Side-chain edits in a minibinder against a ribosomal subunit interface protein

The modelled binder covered a surface of helices, strands and loops, with hydrophobic side chains set among polar and charged ones. The target was the ribosomal subunit interface protein of the Microgenomates group.

Target sequence: MNLQITGDRIHLTPTIKTLIDEKIDQRISKFLTHLSPDIQVAAIRIQKEKLGLFKVNFDMTLPGKEHVYAETEHILLESALVDLSHQVEKQIKKYCHRS

Starting minibinder, 88 residues: SIMAVLKRAGMSPTHAQLTIEQMQVDGPEGKEMLKNNYIATVALRRARKAAGGAPEEELDEDEKALLKAPEEDDEAGLRELERLIAAA

In silico complex, binder last:
């Protein structure tokens, strides 16, 4: 799917983009194969907070005015993205069962 | 190398590369992030060991990777990391 990634106080290096692809895109895309690629668009924002915490969020609008939004925090960015992926996957699975 | 020290502490190769890259582009803040992530990785690994560990069937591959590389001398690892960061 098409991920629009933004970062606040963190540099979006190729390694971060690869991490997001592995932890988010690859996990979620397999549940969206029935949708046109044109509508598989989501936004991810990564914020480095004070005291070294990472806040990450995912925002996607699906057909039928369904909205997938999740956010989580963790001191390790990889862990924050894993937690985010689990929350997003849960919401996507519920959407797929309704459609 | 910095990568080797991070991997011995239990950091995934991708996460280790990420923190090294942040150190290279963000100077002092990046070096601090690298140290804090080492300490956090060690602390999380020790906490899971002390609690008896979560069953592996409840963990996905990413969570398993965070647990698989125990380091027996984490204090020596931190000292080596600090030396390598100072040389960078």
């Amino acid at each position: 799917m098409n991920l629009q990634i933004t970062g606040d106080r963190i540099h979006l290096t190729p390694t971060i983009k690869t991490l997001i692809d592995e932890k988010i895109d690859q996990r979620i895309s397999k549940f969206l194969t029935h949708l046109s690629p044109d509508i598989q668009v989501a936004a991810i924002r990564i914020q480095k907070e004070k005291l070294g915490l990472f806040k990450v969020n995912f925002d996607m609008t699906l057909p039928g005015k369904e909205h997938v939004y999740a956010e989580t925090e963790h001191i390790l960015l990889e862990s924050a993205l894993v937690d985010l992926s689990h929350q997003v996957e849960k919401q996507i699975k519920k959407y797929c069962h309704r459609s | 190398s910095i990568m080797a020290v991070l991997k011995r502490a239990g950091m995934s190769p991708t996460h280790a590369q990420l923190t090294i890259e942040q150190m290279q582009v963000d100077g002092p803040e990046g070096k601090e992030m690298l140290k804090n992530n080492y300490i956090a990785t060690v602390a999380l690994r020790r906490a899971r060991k002390a609690a008896g560990g979560a069953p592996e069937e409840e963990l996905d591959e990413d969570e398993k990777a965070l647990l698989k590389a125990p380091e027996e001398d984490d204090e020596a690892g931190l000292r080596e990391l600090e030396r390598l960061i100072a040389a960078a």

All structures and outcomes here came from computation, not from measurement. Target residues are labelled as such, and all others belong to the binder.

1. The predicted effect of H to I at position 15 on binding was detrimental. This helix 2 edit swapped a polar ring for a branched hydrocarbon. Neither the mutant nor the starting design could be placed reliably on the target, so contacts offered no explanation.

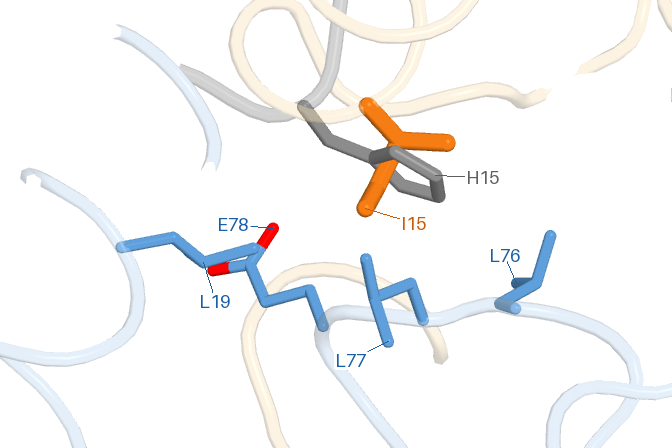
H to I at position 15 with target L19, L76, L77 and E78, showing the old side chain in gray, the new one in orange and target residues in blue. Each close-up shows one of several predicted models, with close polar atoms joined by dashes; the text follows the consensus of the predictions, so the two can differ.

2. The combination of T to L at position 14, H to R at 15, E to Y at 29 and D to W at 60 was a predicted loss for binding. It added bulk to helices 2 and 3 and a loop, and removed two acids. The binding mode remained uncertain, and no single edit could be blamed.

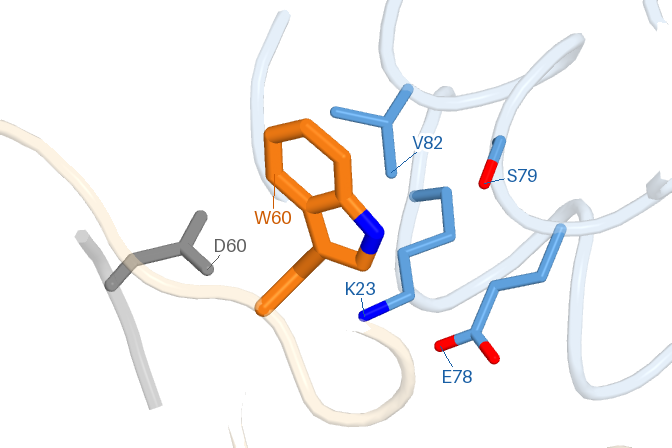
D to W at position 60 with target K23, E78, S79 and V82, the old binder overlaid on the new pose.

3. Our model suggested that V to R at position 25, D to E at 26, E to W at 29 and D to Q at 62 together hindered recognition of the target. These edits, around the junction of helices 2 and 3 and in helix 4, made the binder less negative. No dependable complex showed whether that mattered.

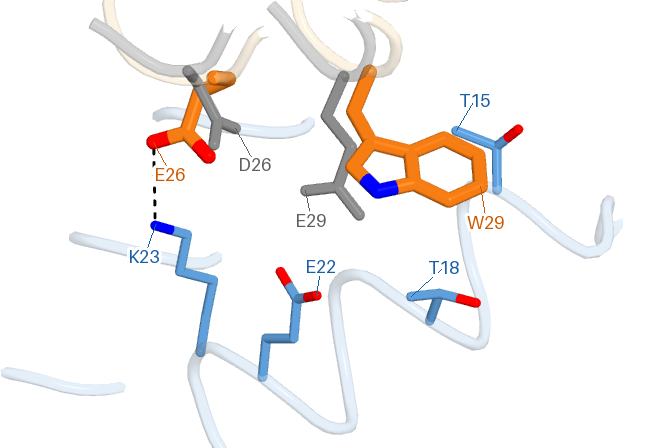
E to W at position 29 and D to E at 26 with target T15, T18, E22 and K23, the old binder overlaid on the new pose.

4. The computed effect of E to Y at position 21 on binding was detrimental. An aromatic ring replaced a carboxylate in helix 2, but neither residue had trustworthy contacts to compare.

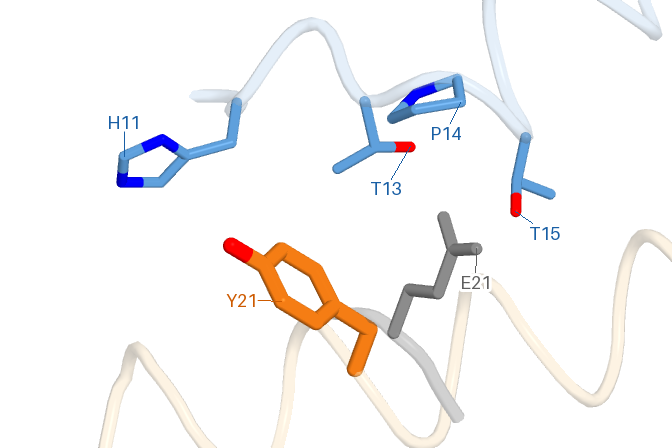
E to Y at position 21 with target H11, T13, P14 and T15.

5. E to R at position 21 was a predicted loss for binding. Reversing the charge left the placement unresolved. Two different replacements had now fared worse, hinting that the glutamate itself was useful. The starting design remained the best design so far.

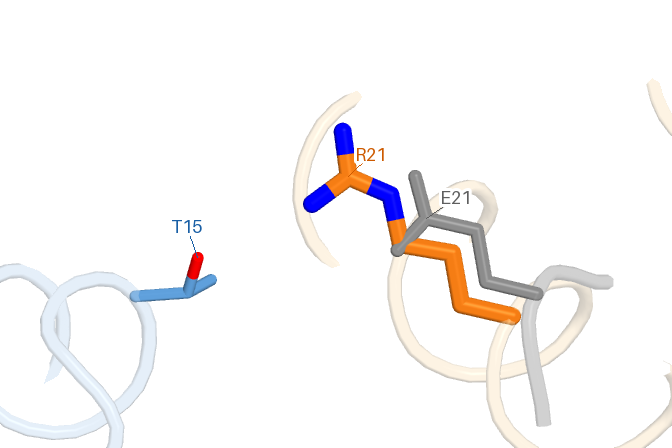
E to R at position 21 with target T15, the old binder overlaid on the new pose.

6. Our model suggested that D to T at position 60 enhanced recognition of the target. A well-defined complex appeared, in which this loop threonine rested against target E78, S79 and V82 and hydrogen-bonded to target S79. Threonine offers both a hydroxyl and a methyl group, which probably suited the neighboring serine and valine. Removing an acid near target E78 may also have eased repulsion. The edit was carried forward.

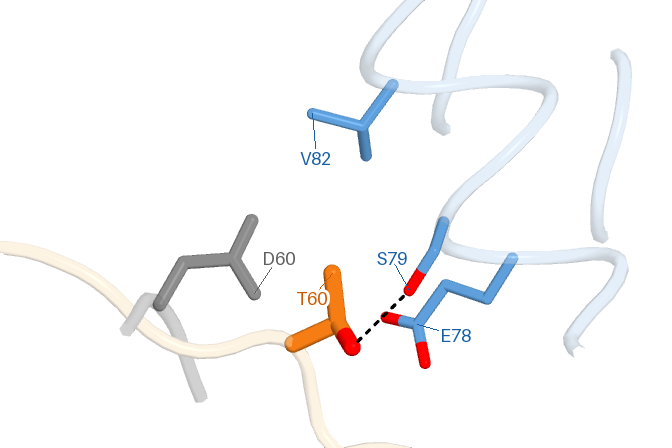
D to T at position 60 with target E78, S79 and V82, the old binder overlaid on the new pose.

7. The predicted effect of E to Y at position 21, D to N at 26, L to W at 44 and E to R at 61 on binding was strongly detrimental. Previously, E21 had hydrogen-bonded to target T13 and T15, D26 had touched target H11, L44 had lain against target I75 and L76, and E61 had made a backbone hydrogen bond with target E78. The mutant had no reliable placement. With all these interface positions altered at once, their effects could not be separated.

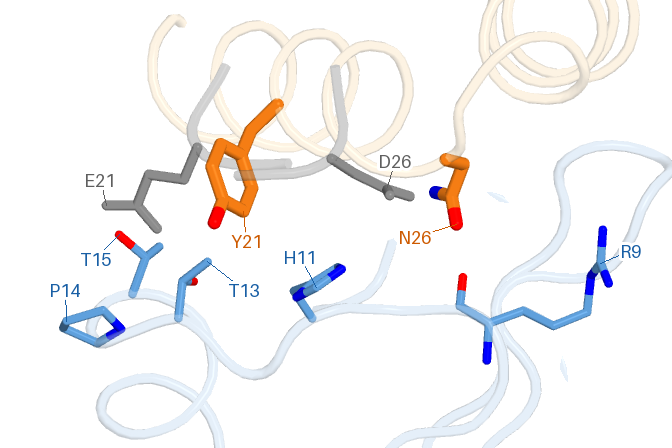
E to Y at position 21 and D to N at 26 with target R9, H11, T13, P14 and T15.

8. L to M at position 34 was a modelled gain for binding. Neither the branched leucine nor the more flexible methionine made lasting contact with the target from this helix 3 site, so contacts did not explain the result. M34 joined T60 in the best design so far.

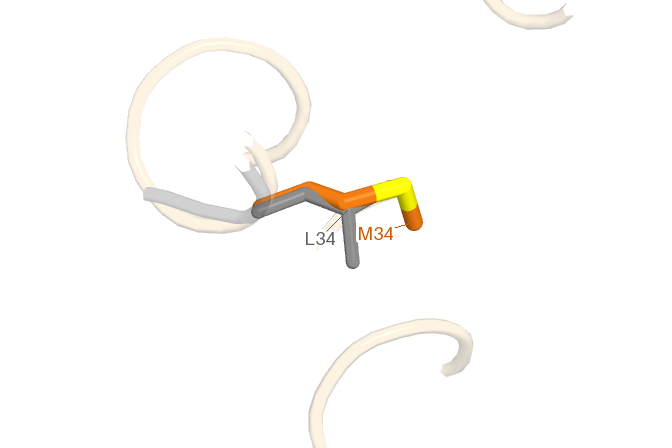
L to M at position 34, with no target residue near enough to draw.

9. Our model suggested that L to Y at position 18, N to Q at 36, A to Y at 40 and T to H at 60 together hindered recognition. Residue 18 kept target T15 but traded target F54 for target I16 and L77. Residue 36 lost a glancing contact with target G52, and residue 40 traded target I75 for target L51. H60 touched only target V82, giving up threonine's hydrogen bond. D62 gained hydrogen bonds to target S79, while E61 and D62 lost their backbone bonds with target E78. That rearrangement may have been costly, though no edit was isolated.

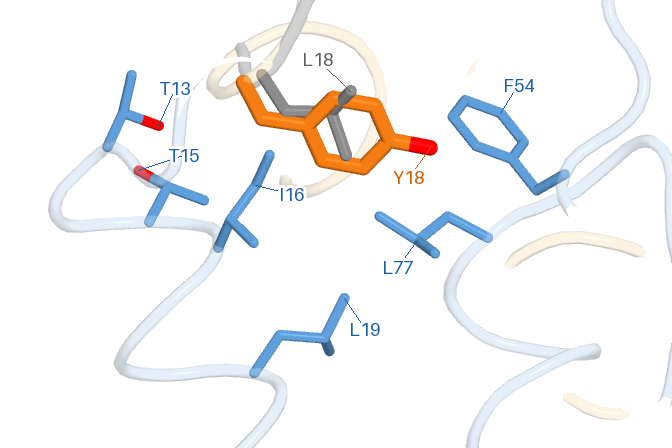
L to Y at position 18 with target T13, T15, I16, L19, F54 and L77.

10. The computed effect of T to D at position 60 on binding was detrimental. The restored aspartate still hydrogen-bonded to target S79 but no longer packed against target E78, S79 and V82. E63 also lost its bond to target S79, although L18 gained contact with target L77. A hydrogen bond alone therefore seemed insufficient at position 60, where threonine's packing and lack of charge probably mattered. T60 stayed.

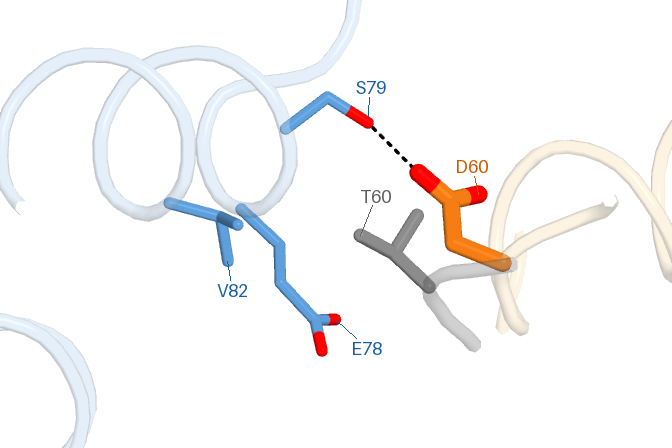
T to D at position 60 with target E78, S79 and V82.

11. The combination of H to I at position 15, Q to L at 17, T to R at 60 and E to K at 61 was a large predicted loss for binding. H15 had only grazed target F54, I75 and L76, and Q17 had brushed target T15, whereas T60 and E61 had hydrogen-bonded to target S79 and E78, respectively. The mutant gave no well-defined complex. A long arginine may have fitted poorly in threonine's place, but the other edits could also have contributed.

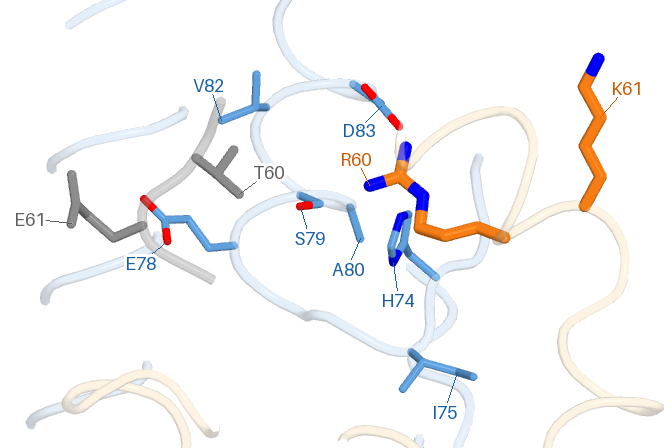
T to R at position 60 and E to K at 61 with target H74, I75, E78, S79, A80, V82 and D83, the mutant overlaid on the earlier design's pose.

12. Our model suggested that L to R at position 44 severely hindered recognition. The helix 3 leucine had packed against target I75 and L76, and with arginine there the binder could no longer be placed with confidence. The likely cause was a charge introduced against hydrocarbon side chains that could not compensate for its loss of water.

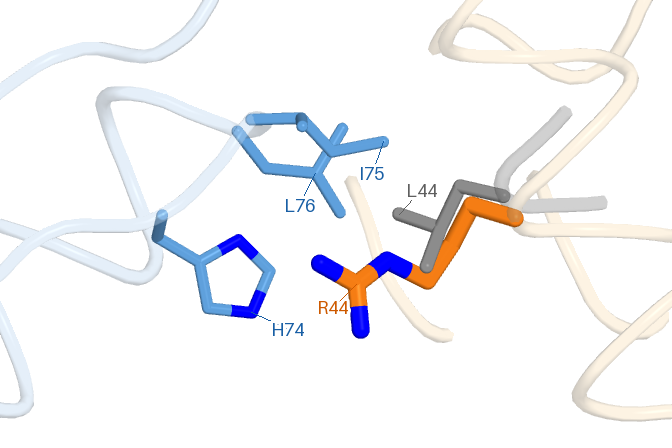
L to R at position 44 with target H74, I75 and L76.

13. The predicted effect of E to H at position 21 on binding was strongly detrimental. Glutamate had packed against target T13 and hydrogen-bonded to target T13 and T15, including the latter's backbone. With histidine, the binding mode became uncertain. A carboxylate can accept bonds from hydroxyls and an exposed backbone amide at the start of a helix, an arrangement the ring probably could not reproduce.

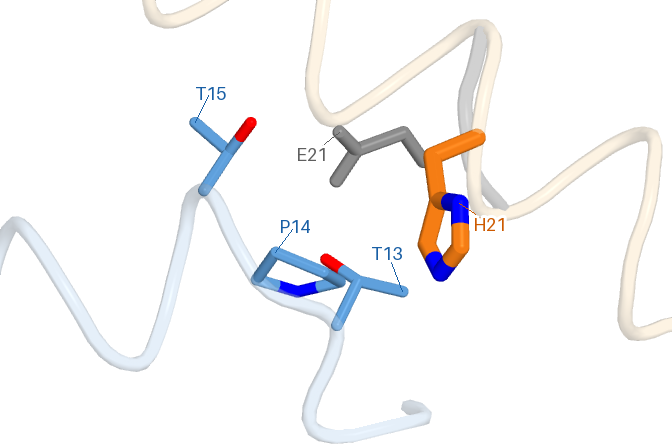
E to H at position 21 with target T13, P14 and T15, the mutant overlaid on the earlier design's pose.

14. Together, V to A at position 25, T to V at 41, A to K at 43 and L to M at 59 were a predicted gain for binding. A25 kept valine's contact with target H11. The nonpolar V41 brushed target I75 and L76, where threonine had grazed only the former. Positions 43 and 59 had no persistent contacts before or after, but the unedited E58 gained a salt bridge to target R27 and a hydrogen bond to target H86. These loop contacts may have helped, though no individual edit could be credited. All four were carried forward.

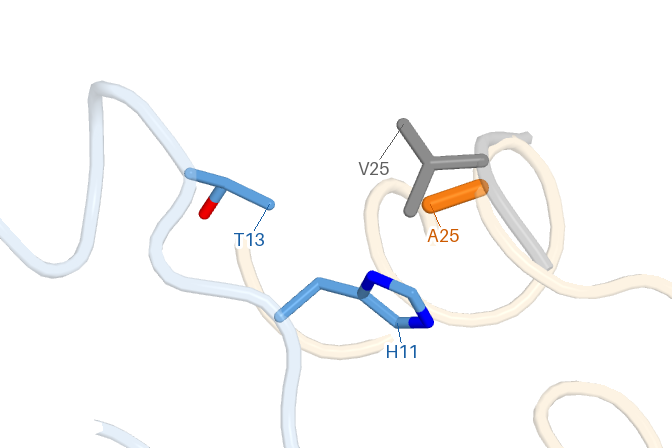
V to A at position 25 with target H11 and T13.

15. Our model suggested that K to I at position 7 with T to L at 19 enhanced recognition. Neither site, in helices 1 and 2, steadily contacted the target before or after. Elsewhere, L18 reached target L77, and E29 formed salt bridges to target R9 and K48. Q17 and L18 lost contact with target T15, and N37 lost its hydrogen bond to target K48. The hydrophobic replacements may have acted indirectly by adjusting the binder's own packing. Both were kept.

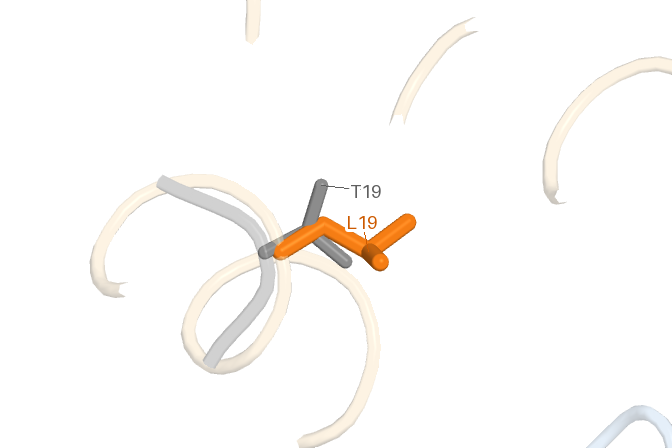
T to L at position 19, with no target residue near enough to draw.

16. The computed effect of E to L at position 21 with L to F at 44 on binding was strongly detrimental. L21 still touched target T13 but made none of glutamate's hydrogen bonds. F44 lay against target H74 and I75, leaving target L76. T14, Q22 and D26 lost their packing against target L19, I10 and H11, respectively, while D26 gained a salt bridge to target K48 and M33 reached target G52. The missing hydrogen bonds were a plausible cause, given the other position 21 mutants, but phenylalanine's share was unknown.

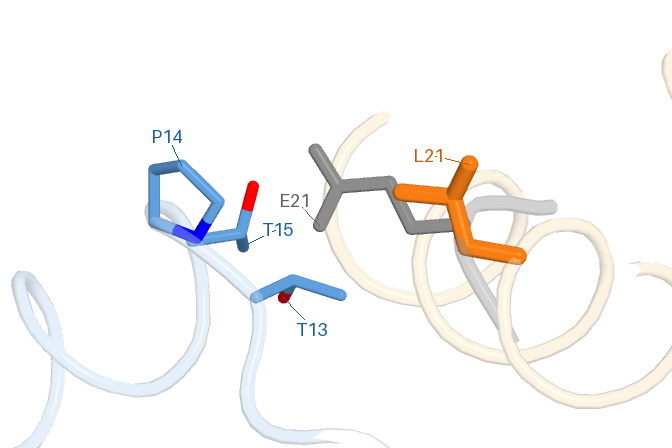
E to L at position 21 with target T13, P14 and T15.

17. L to F at position 78 with I to L at 85 was predicted to be about binding-neutral. Both helix 5 sites stayed hydrophobic and without lasting target contact. E29 lost its salt bridge to target R9, suggesting that this pairing was dispensable. The edits were not kept.

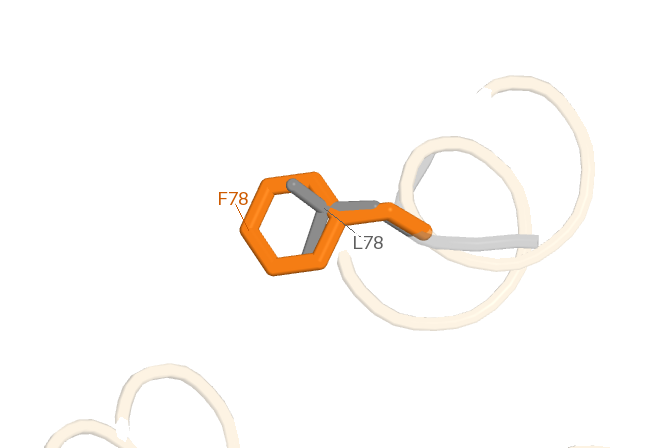
L to F at position 78, with no target residue near enough to draw.

18. Our model suggested that G to L at position 77 did not appreciably affect recognition. Neither residue engaged the target steadily from helix 5, and L66 lost contact with target L76 at little apparent cost. The best design so far was unchanged.

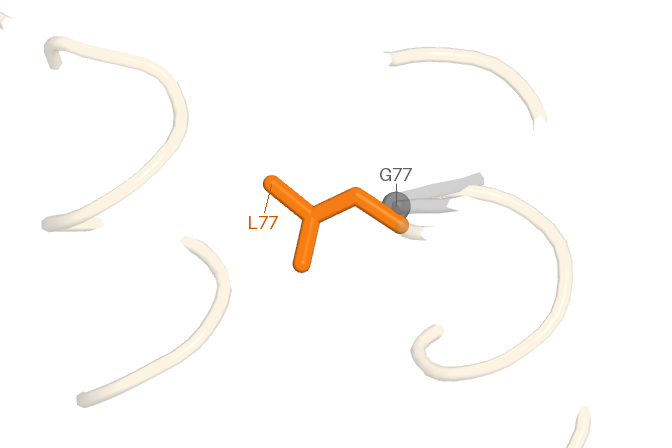
G to L at position 77, with no target residue near enough to draw.

The best design overall was mutant 15, carrying I7, L19, A25, M34, V41, K43, M59 and T60. Its interface was confidently modelled, and its predicted binding was far better than that of the starting design.

Final sequence: SIMAVLIRAGMSPTHAQLLIEQMQADGPEGKEMMKNNYIAVVKLRRARKAAGGAPEEEMTEDEKALLKAPEEDDEAGLRELERLIAAA

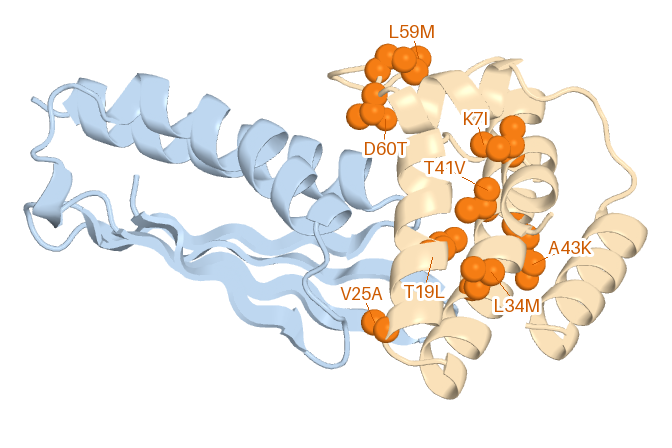
The whole final complex, with the target in pale blue, the binder in pale orange and side chains that differ from the start as orange spheres.

Against this target, the predictions favored glutamate at position 21 to hydrogen-bond with target T13 and T15, leucine at 44 to cover target I75 and L76, and a small, neutral threonine at 60 to pack and hydrogen-bond around target S79. In support, L18 lay against target I16, F54 and L77, while E29 and E58 paired with basic target residues, although none of these was tested alone. Some favorable edits, at position 34 and jointly at 7 and 19, placed hydrophobic side chains outside the direct contacts, whereas the helix 5 edits made little difference. The predictions argued against replacing the carboxylate at 21, putting a positive charge at 44, or using aspartate at 60. Bulky residues at 60 also looked unfavorable, though they were only tried alongside other edits.